# Fitting a minibinder to a MaoC-like domain

How can one small protein satisfy a strand's backbone, a patch of greasy side chains and a cluster of polar groups all at once? That was the chemical problem posed by this site on a bacterial MaoC-like domain-containing protein. Every structure and every shift in binding that follows came from computation, not measurement.

The target: MILKHWPGRTITEAADHLFCLLIGNHHPLHLDSNYAATTQFGRPVVVGNLVFETIFGMSVSDVSGKALANLAIRSIEFLNPTFHGDTVYAHTEVLKKRHSTSKLDRGIVEVRTTGTNQRAEKVCVFERAVMVPCRNGL

The starting binder, 64 residues long: MKIRLDITGGPFKNFLAFNKVLSEIFDLPYDAELTKEEQEEALEKHKDKLKEITKSDVDVTLED

This is the structural model for those sequences.
């Protein structure tokens, strides 16, 4: 089962700069165009956590909006850089569903969420396990 | 780069610290001032911080 999340998110220079300020990552790779011009990228790269958190947030209402607990984030991979002005899209694949053996009114769902950009390149992939209510299915 | 985390249900605490440390891990392959040995040492320190913040096992793999 694949859930396509709507809408996409354009990641602006302002969003990247504000996120870096908020979390306290001031690495010039994300913030200094003169520094970034000397790197393999040639221009500033969006801080990886903003990309991850954006695709995570895009998935919440479809996957985990009613979650009782977040049990695990199993892997996070970055496959291609994200630049200011790129748009990210996300989809989530359900990998497993099972009932909790200790509590009958809940289940565990394991999912993989994939972020892609407007060039159809993968920018971030992560997996997680969430505990959800078991009233009417997932 | 892969990161494995186990985050149990509870109050959302240490969000800023989690994101700061995680973002610094993601930057490590691209820090031109670090030798490979320095990169690996920094990774291990950040893994330890992330384990403490999340109270969980953390596994990080850096790919070239």
């Amino acid at each position: 089962m694949i859930l396509k999340h709507w809408p996409g998110r354009t990641i602006t220079e302002a969003a990247d700069h504000l996120f870096c300020l908020l979390i306290g990552n001031h690495h010039p790779l994300h913030l200094d165009s003169n520094y970034a011009a000397t790197t393999q990228f040639g221009r500033p790269v969006v801080v990886g956590n903003l990309v991850f958190e954006t695709i995570f947030g895009m998935s919440v209402s479809d996957v985990s909006g009613k979650a009782l607990a977040n049990l695990a984030i199993r892997s996070i991979e970055f496959l291609n850089p994200t630049f200011h002005g790129d748009t990210v899209y996300a989809h989530t694949e359900v990998l497993k569903k099972r009932h909790s053996t200790s509590k009958l009114d809940r289940g565990i769902v394991e999912v993989r969420t994939t972020g892609t950009n407007q060039r159809a390149e993968k920018v971030c992939v992560f997996e997680r396990a969430v505990m959800v209510p078991c009233r009417n299915g997932l | 780069m892969k990161i494995r985390l186990d985050i149990t249900g509870g109050p959302f605490k240490n969000f800023l610290a989690f994101n700061k440390v995680l973002s610094e891990i993601f930057d490590l392959p691209y820090d031109a001032e670090l030798t490979k040995e320095e990169q690996e040492e920094a990774l291990e320190k950040h893994k330890d911080k992330l384990k403490e913040i999340t109270k969980s096992d953390v596994d990080v793999t850096l790919e070239d």

Each variant was compared with the parent sequence, the best design up to that point. Residues belong to the binder unless marked as the target's.

## Variant 1

We begin with Ile7Met and Leu22Met. On the binder's first strand, Ile7 only grazed target residues Asn70 to Ile73; on its first helix, Leu22 rested against target Asn49 and Phe52.

The pair ranked better and was kept. Met7 packed against target Ile73 and hydrogen-bonded to it, backbone to backbone, while Met22 met target Ile76. Flexible methionines may have fitted more easily, though neither substitution was tested alone.

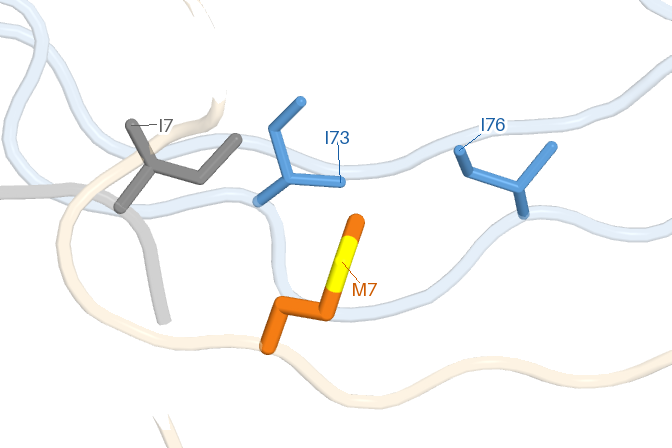
Ile7Met by target Ile73 and Ile76, with the old binder overlaid on the new pose, the old side chain gray, the new orange and target residues blue. The close-ups each come from a single predicted structure, whose polar contacts are dashed; the text counts only contacts that most of the models share.

## Variant 2

Next came Phe12Tyr and Phe18Ile. Loop residue Phe12 brushed target Asn70 and Ile73, and helical Phe18 brushed target Asn49 and Glu53.

Predicted binding was reduced. Neither replacement held a steady contact, and Asn19 lost its packing against target Phe19 and Asn49, so the phenylalanines may have helped position the helix.

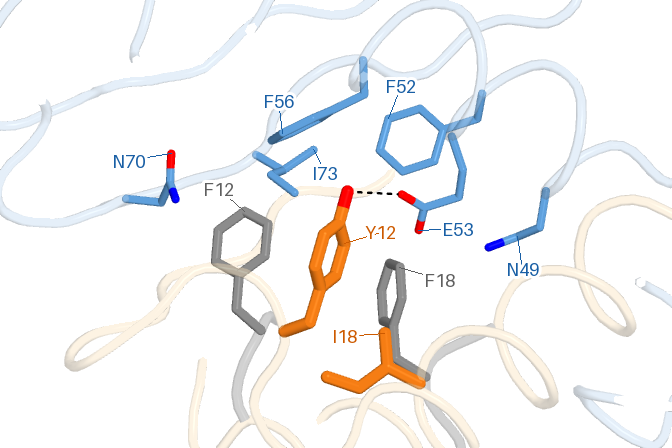
Phe12Tyr and Phe18Ile near target Asn49, Glu53, Asn70 and Ile73.

## Variant 3

Phe18Tyr changed that same lightly engaged ring, while Met22Glu replaced the methionine lying against target Ile76.

This variant ranked far worse, and no reliable pose emerged. Putting a carboxylate against a hydrophobic surface was plausibly costly.

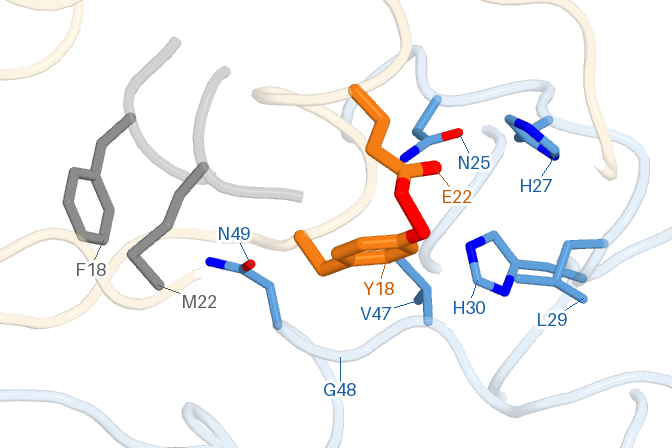
Phe18Tyr and Met22Glu, overlaid on the earlier pose, with target Asn25, His30 and Asn49.

## Variant 4

What about Phe12Ile with Met22His? These altered the glancing contact with target Asn70 and Ile73, and again the packing against target Ile76.

Predicted binding fell sharply, and the binder could not be placed with confidence. Both polar replacements at position 22 had now accompanied large losses, suggesting a nonpolar preference.

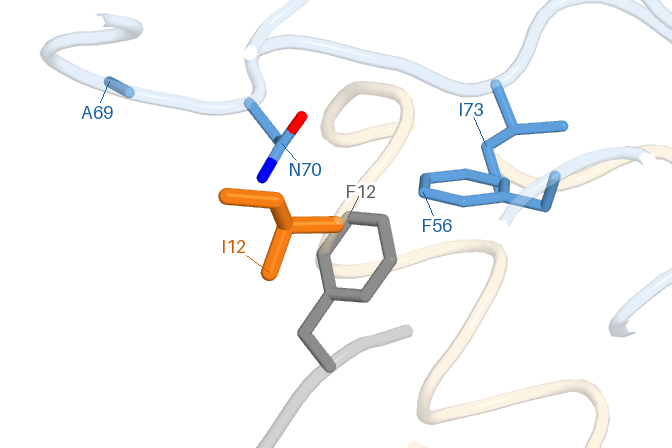
Phe12Ile, overlaid on the earlier pose, near target Phe56, Asn70 and Ile73.

## Variant 5

Ser23Tyr was paired with Asp31Val. Helical Ser23 hydrogen-bonded to target Asn25 and, through backbone, Asn49; loop residue Asp31 lay against target His27.

The pair was predicted to weaken binding greatly, leaving no trustworthy pose. Tyrosine may have been too large for serine's polar niche, although valine also removed a charge.

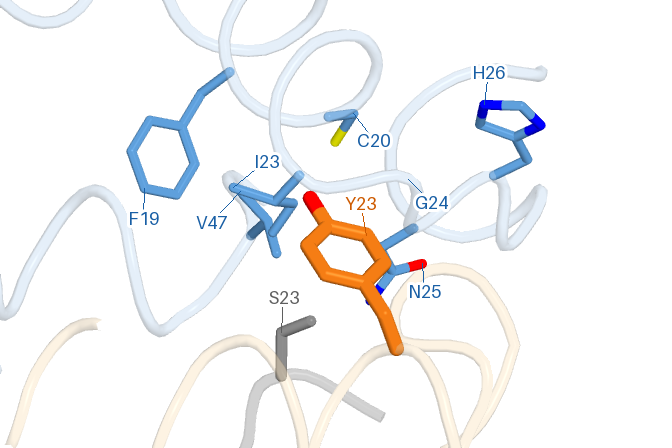
Ser23Tyr, overlaid on the earlier pose, near target Ile23, Asn25 and Val47.

## Variant 6

Ser23Asp revisited the serine held by target Asn25 and Asn49, alongside Phe15Tyr, where the helix touched target Glu53.

It ranked worse, again with an uncertain pose. Perhaps the niche tolerated neither extra bulk nor charge, but Tyr15 could also have contributed.

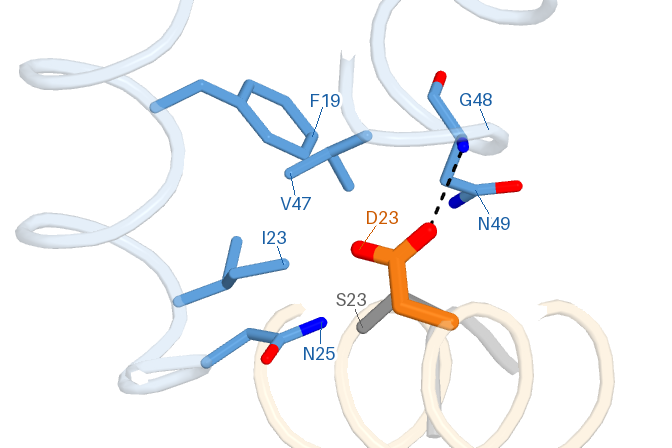
Ser23Asp near target Asn25, Val47 and Asn49.

## Variant 7

Now consider Ile3Val and Phe26Ser. Strand residue Ile3 skimmed target Ile76 to Phe78, while helical Phe26 pressed against target Gly48, Asn49 and Phe78.

Predicted binding improved, and this became the parent sequence. Ser26 still touched target Phe78, and the backbones of Met1, Val3 and Leu5 paired with target Phe78, Ile76 and Arg74, respectively. Smaller side chains may have let the two strands settle together.

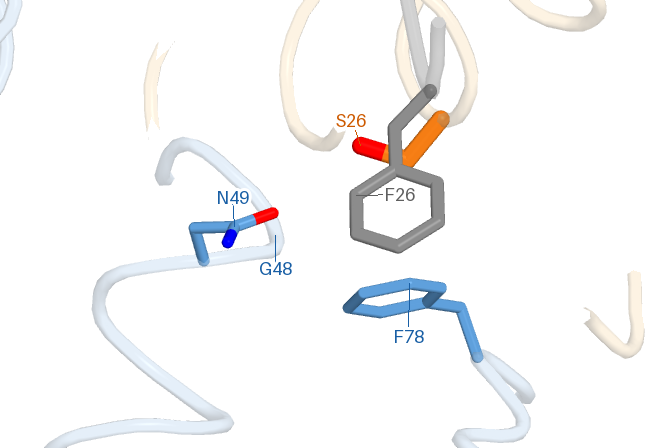
Phe26Ser near target Gly48, Asn49 and Phe78.

## Variant 8

Leu5Val, Gly10Glu and Tyr30Phe came together. Leu5 touched target Ile73 and paired with target Arg74, Gly10 had no steady partner, and helical Tyr30 nestled against target Leu29, Phe41 and Val45.

The combination ranked worse. The strand slid along, pairing Val3 with target Phe78 and Val5 with target Ile76. Phe30 kept the ring's contacts, and Glu10 grazed target Asn70 and Leu71. Losing glycine's flexibility or tyrosine's hydroxyl may have mattered.

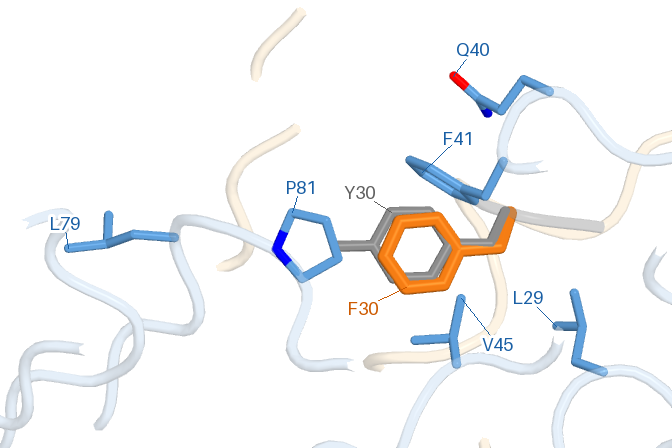
Tyr30Phe near target Leu29, Phe41 and Val45.

## Variant 9

Tyr30Phe, beside target Leu29, Phe41 and Val45, returned with Met1Gly, at the residue paired with target Phe78.

This was predicted to weaken binding. Gly1 merely brushed target Leu79, Val3 took over its pairing, and Phe30 lost target Val45. Target Arg74 lost both its backbone bond to Leu5 and its salt bridge to Asp6, which may explain the decline.

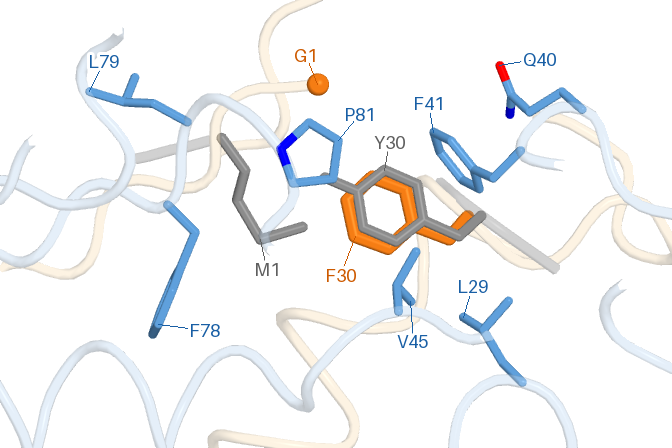
Tyr30Phe and Met1Gly near target Leu29, Phe41, Phe78 and Leu79.

## Variant 10

Here Leu5Val joined Pro11Ala and Phe12Pro. Leu5 engaged target Ile73 and Arg74, whereas neither loop residue had a steady contact.

The variant ranked far better, and all three substitutions were carried forward. Ala11 touched target Asn70 and made a backbone hydrogen bond with target Leu71, while Pro12 lay against target Ile73. Val3 and Val5 paired with target Phe78 and Ile76, and Arg4 formed a salt bridge with target Glu77.

Variant 8 had the same strand pairing, so the loop seems the likelier source of the gain. Alanine offers the backbone NH that proline lacks, and a proline one place later may have stiffened the turn.

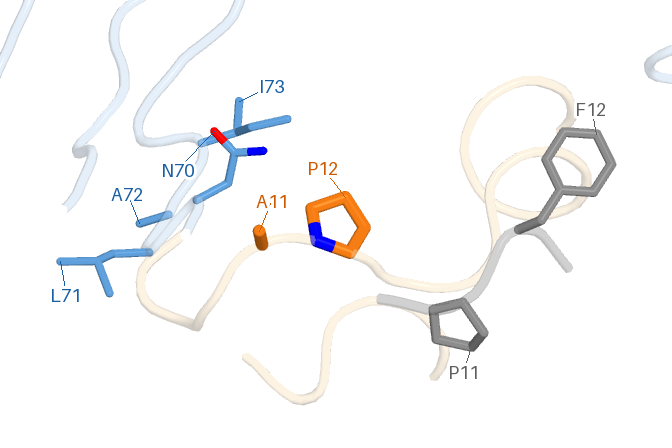
Pro11Ala and Phe12Pro by target Asn70 to Ile73, with the old binder overlaid on the new pose.

## Variant 11

At the helix's end came Pro29Leu and Tyr30Phe. Pro29 scarcely reached target Gln40; Tyr30 sat against target Leu29, Phe41 and Val45.

Predicted binding was essentially unchanged, so the parent sequence stayed. Leu29 reached target Phe78 and Leu79, and Phe30 traded target Leu29 for target Asn80 and Pro81. Packing lost at Phe15, Asn19 and Asp27 may have offset the gains.

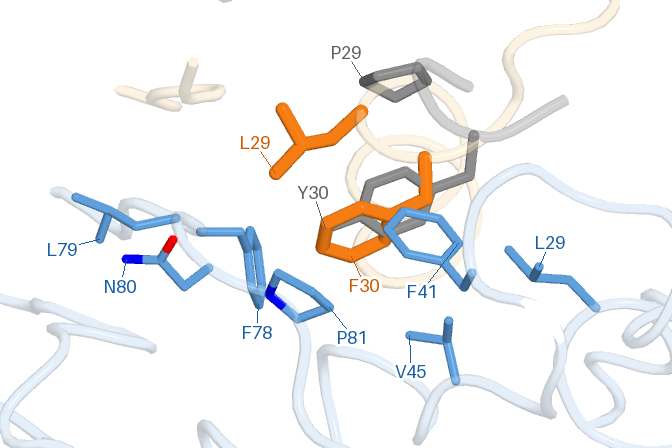
Pro29Leu and Tyr30Phe near target Phe41, Phe78, Leu79 and Pro81.

## Variant 12

Thr8Val and Glu33Gln altered loop residues that only brushed target Arg74 and Tyr35, respectively.

They ranked worse. Val8 had no lasting contact and Gln33 still brushed target Tyr35, so the contacts offered little explanation.

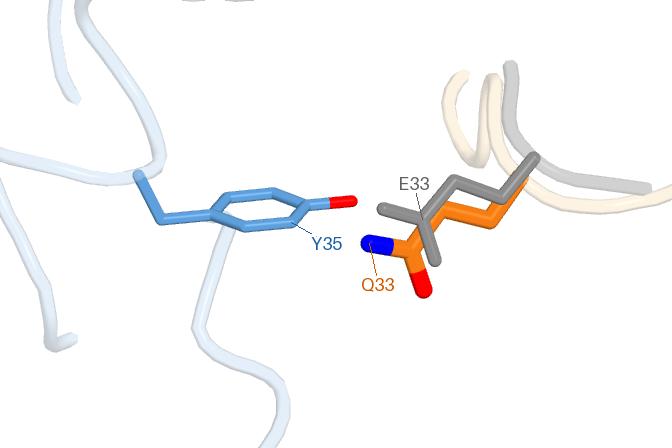
Glu33Gln beside target Tyr35.

## Variant 13

Lys20Leu changed a helical residue resting on target Gly24, and Glu33Asn revisited the fringe near target Tyr35.

The ranking hardly moved, and neither was kept. Leu20 spread across target Ile23, Gly24 and Asn25, and Asn33 stayed peripheral. Val3 lost its packing against target Phe78, perhaps cancelling any benefit.

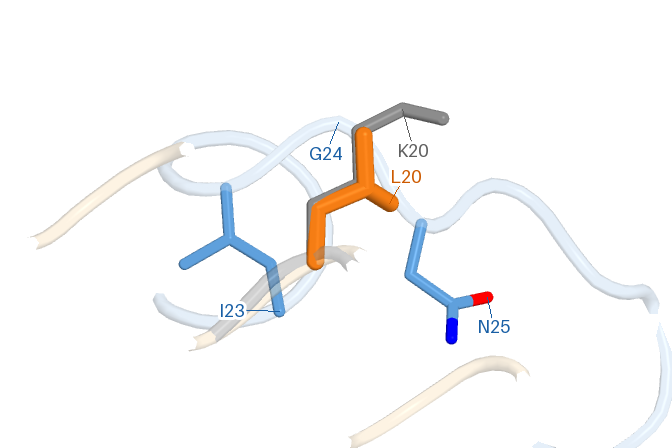
Lys20Leu near target Ile23, Gly24 and Asn25.

## Variant 14

Then came Arg4Met and Glu24Phe. Arg4 formed the salt bridge to target Glu77, while helical Glu24 lightly touched target Asn25.

Predicted binding was greatly reduced. Met4 met target Ser75 and Phe24 met target Asn25, but Met7 lost its hold on target Arg74 and Ile76, and Ala11 its packing against target Asn70. The charge pair may have kept the strand aligned.

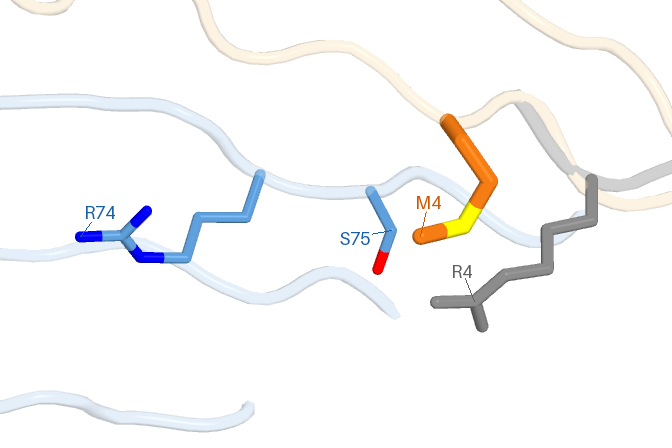
Arg4Met by target Arg74 and Ser75, with the old binder overlaid on the new pose.

## Variant 15

Lys2Arg, Ala32Glu and Lys36Arg followed. Strand residue Lys2 leaned on target Leu79; the other two had no steady partners.

The variant ranked about level and was not adopted. Arg2 kept that contact, Arg36 stayed free, and Glu32 reached from its loop to target Thr39 and Gln40, hydrogen-bonding to the latter. Such bonds may only have repaid the cost of shedding water.

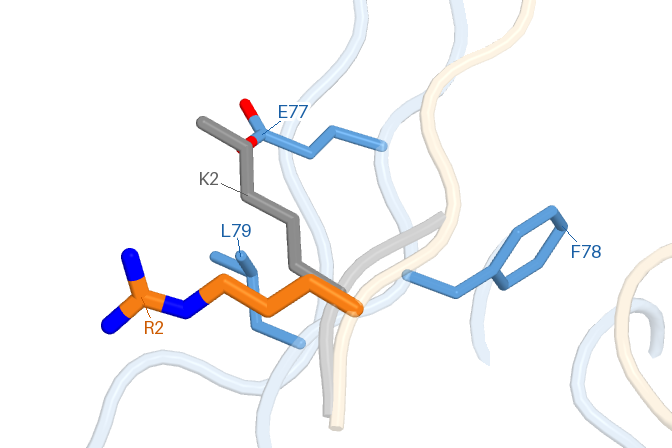
Lys2Arg near target Glu77, Phe78 and Leu79.

## Variant 16

Val5Ile and Ala11Pro changed residues whose backbones bonded to target Ile76 and Leu71, respectively.

The pair ranked worse. Ile5 kept its bond; Pro11 still touched target Asn70 but lost the bond to target Leu71, as expected without an NH. Pro12, Leu16 and Phe18 also lost packing.

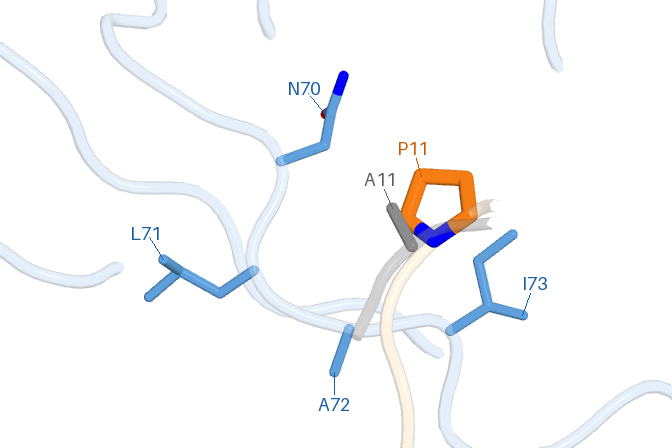
Ala11Pro near target Asn70, Leu71 and Ile73.

## Variant 17

Ala11Pro, at the contact with target Asn70 and Leu71, was combined with Tyr30Phe, against target Leu29, Phe41 and Val45.

Predicted binding was reduced. Phe30 preserved the ring's packing, but backbone bonds from position 11 to target Leu71 and from Ser23 to target Asn49 disappeared. The repeated loop defect implicated proline, though it was never introduced alone.

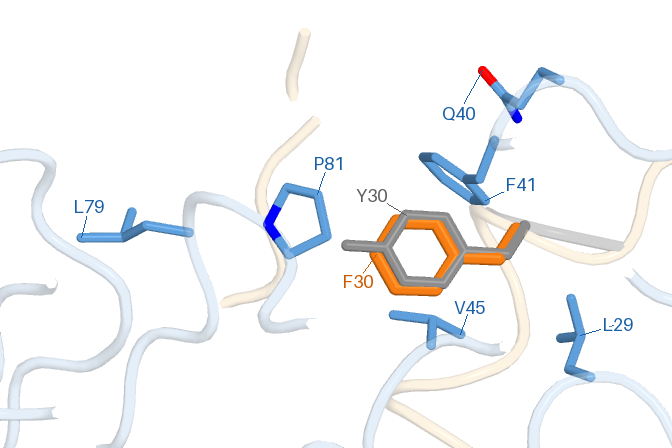
Tyr30Phe with target Leu29, Gln40, Phe41 and Val45.

## What this target wants

The best design was variant 10, which ranked far better than the start: MKVRVDMTGGAPKNFLAFNKVMSEISDLPYDAELTKEEQEEALEKHKDKLKEITKSDVDVTLED

It carried Ile3Val, Leu5Val, Ile7Met, Pro11Ala, Phe12Pro, Leu22Met and Phe26Ser.

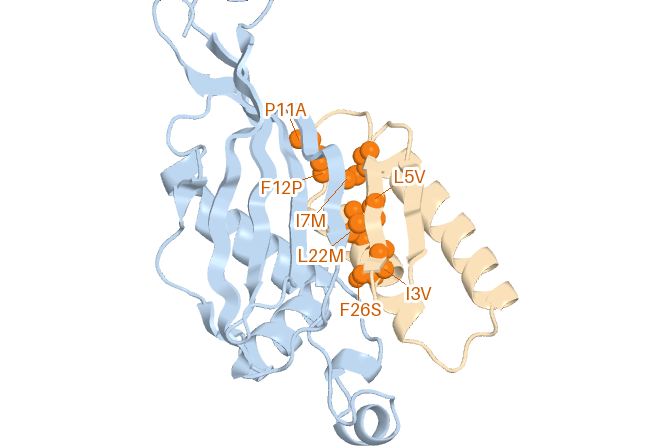
The final complex, with the target pale blue, the binder pale orange and side chains that differ from the start as orange spheres.

So what should we take away, remembering that substitutions always came in groups? The predictions favored a strand whose nonpolar Val3, Val5 and Met7 paired with the backbone of target Phe78, Ile76 and Arg74, with positive Arg4 facing target Glu77. In the loop, they favored a free backbone NH at position 11 for target Leu71, followed by proline against target Ile73.

Along the helix, they favored hydrophobic Met22 against target Ile76 and Phe78, small serines at 23 and 26, and Tyr30 against target Leu29, Phe41 and Val45. Asn19 and Asp27 were never varied, but hydrogen-bonded to target Asn49 and Glu53, and to target Asn25 and His30, respectively.

The predictions argued against polar residues at 22, bulk or charge at 23, proline at 11 and losing the charge at 4. Extra contacts around the rim brought no clear predicted gain.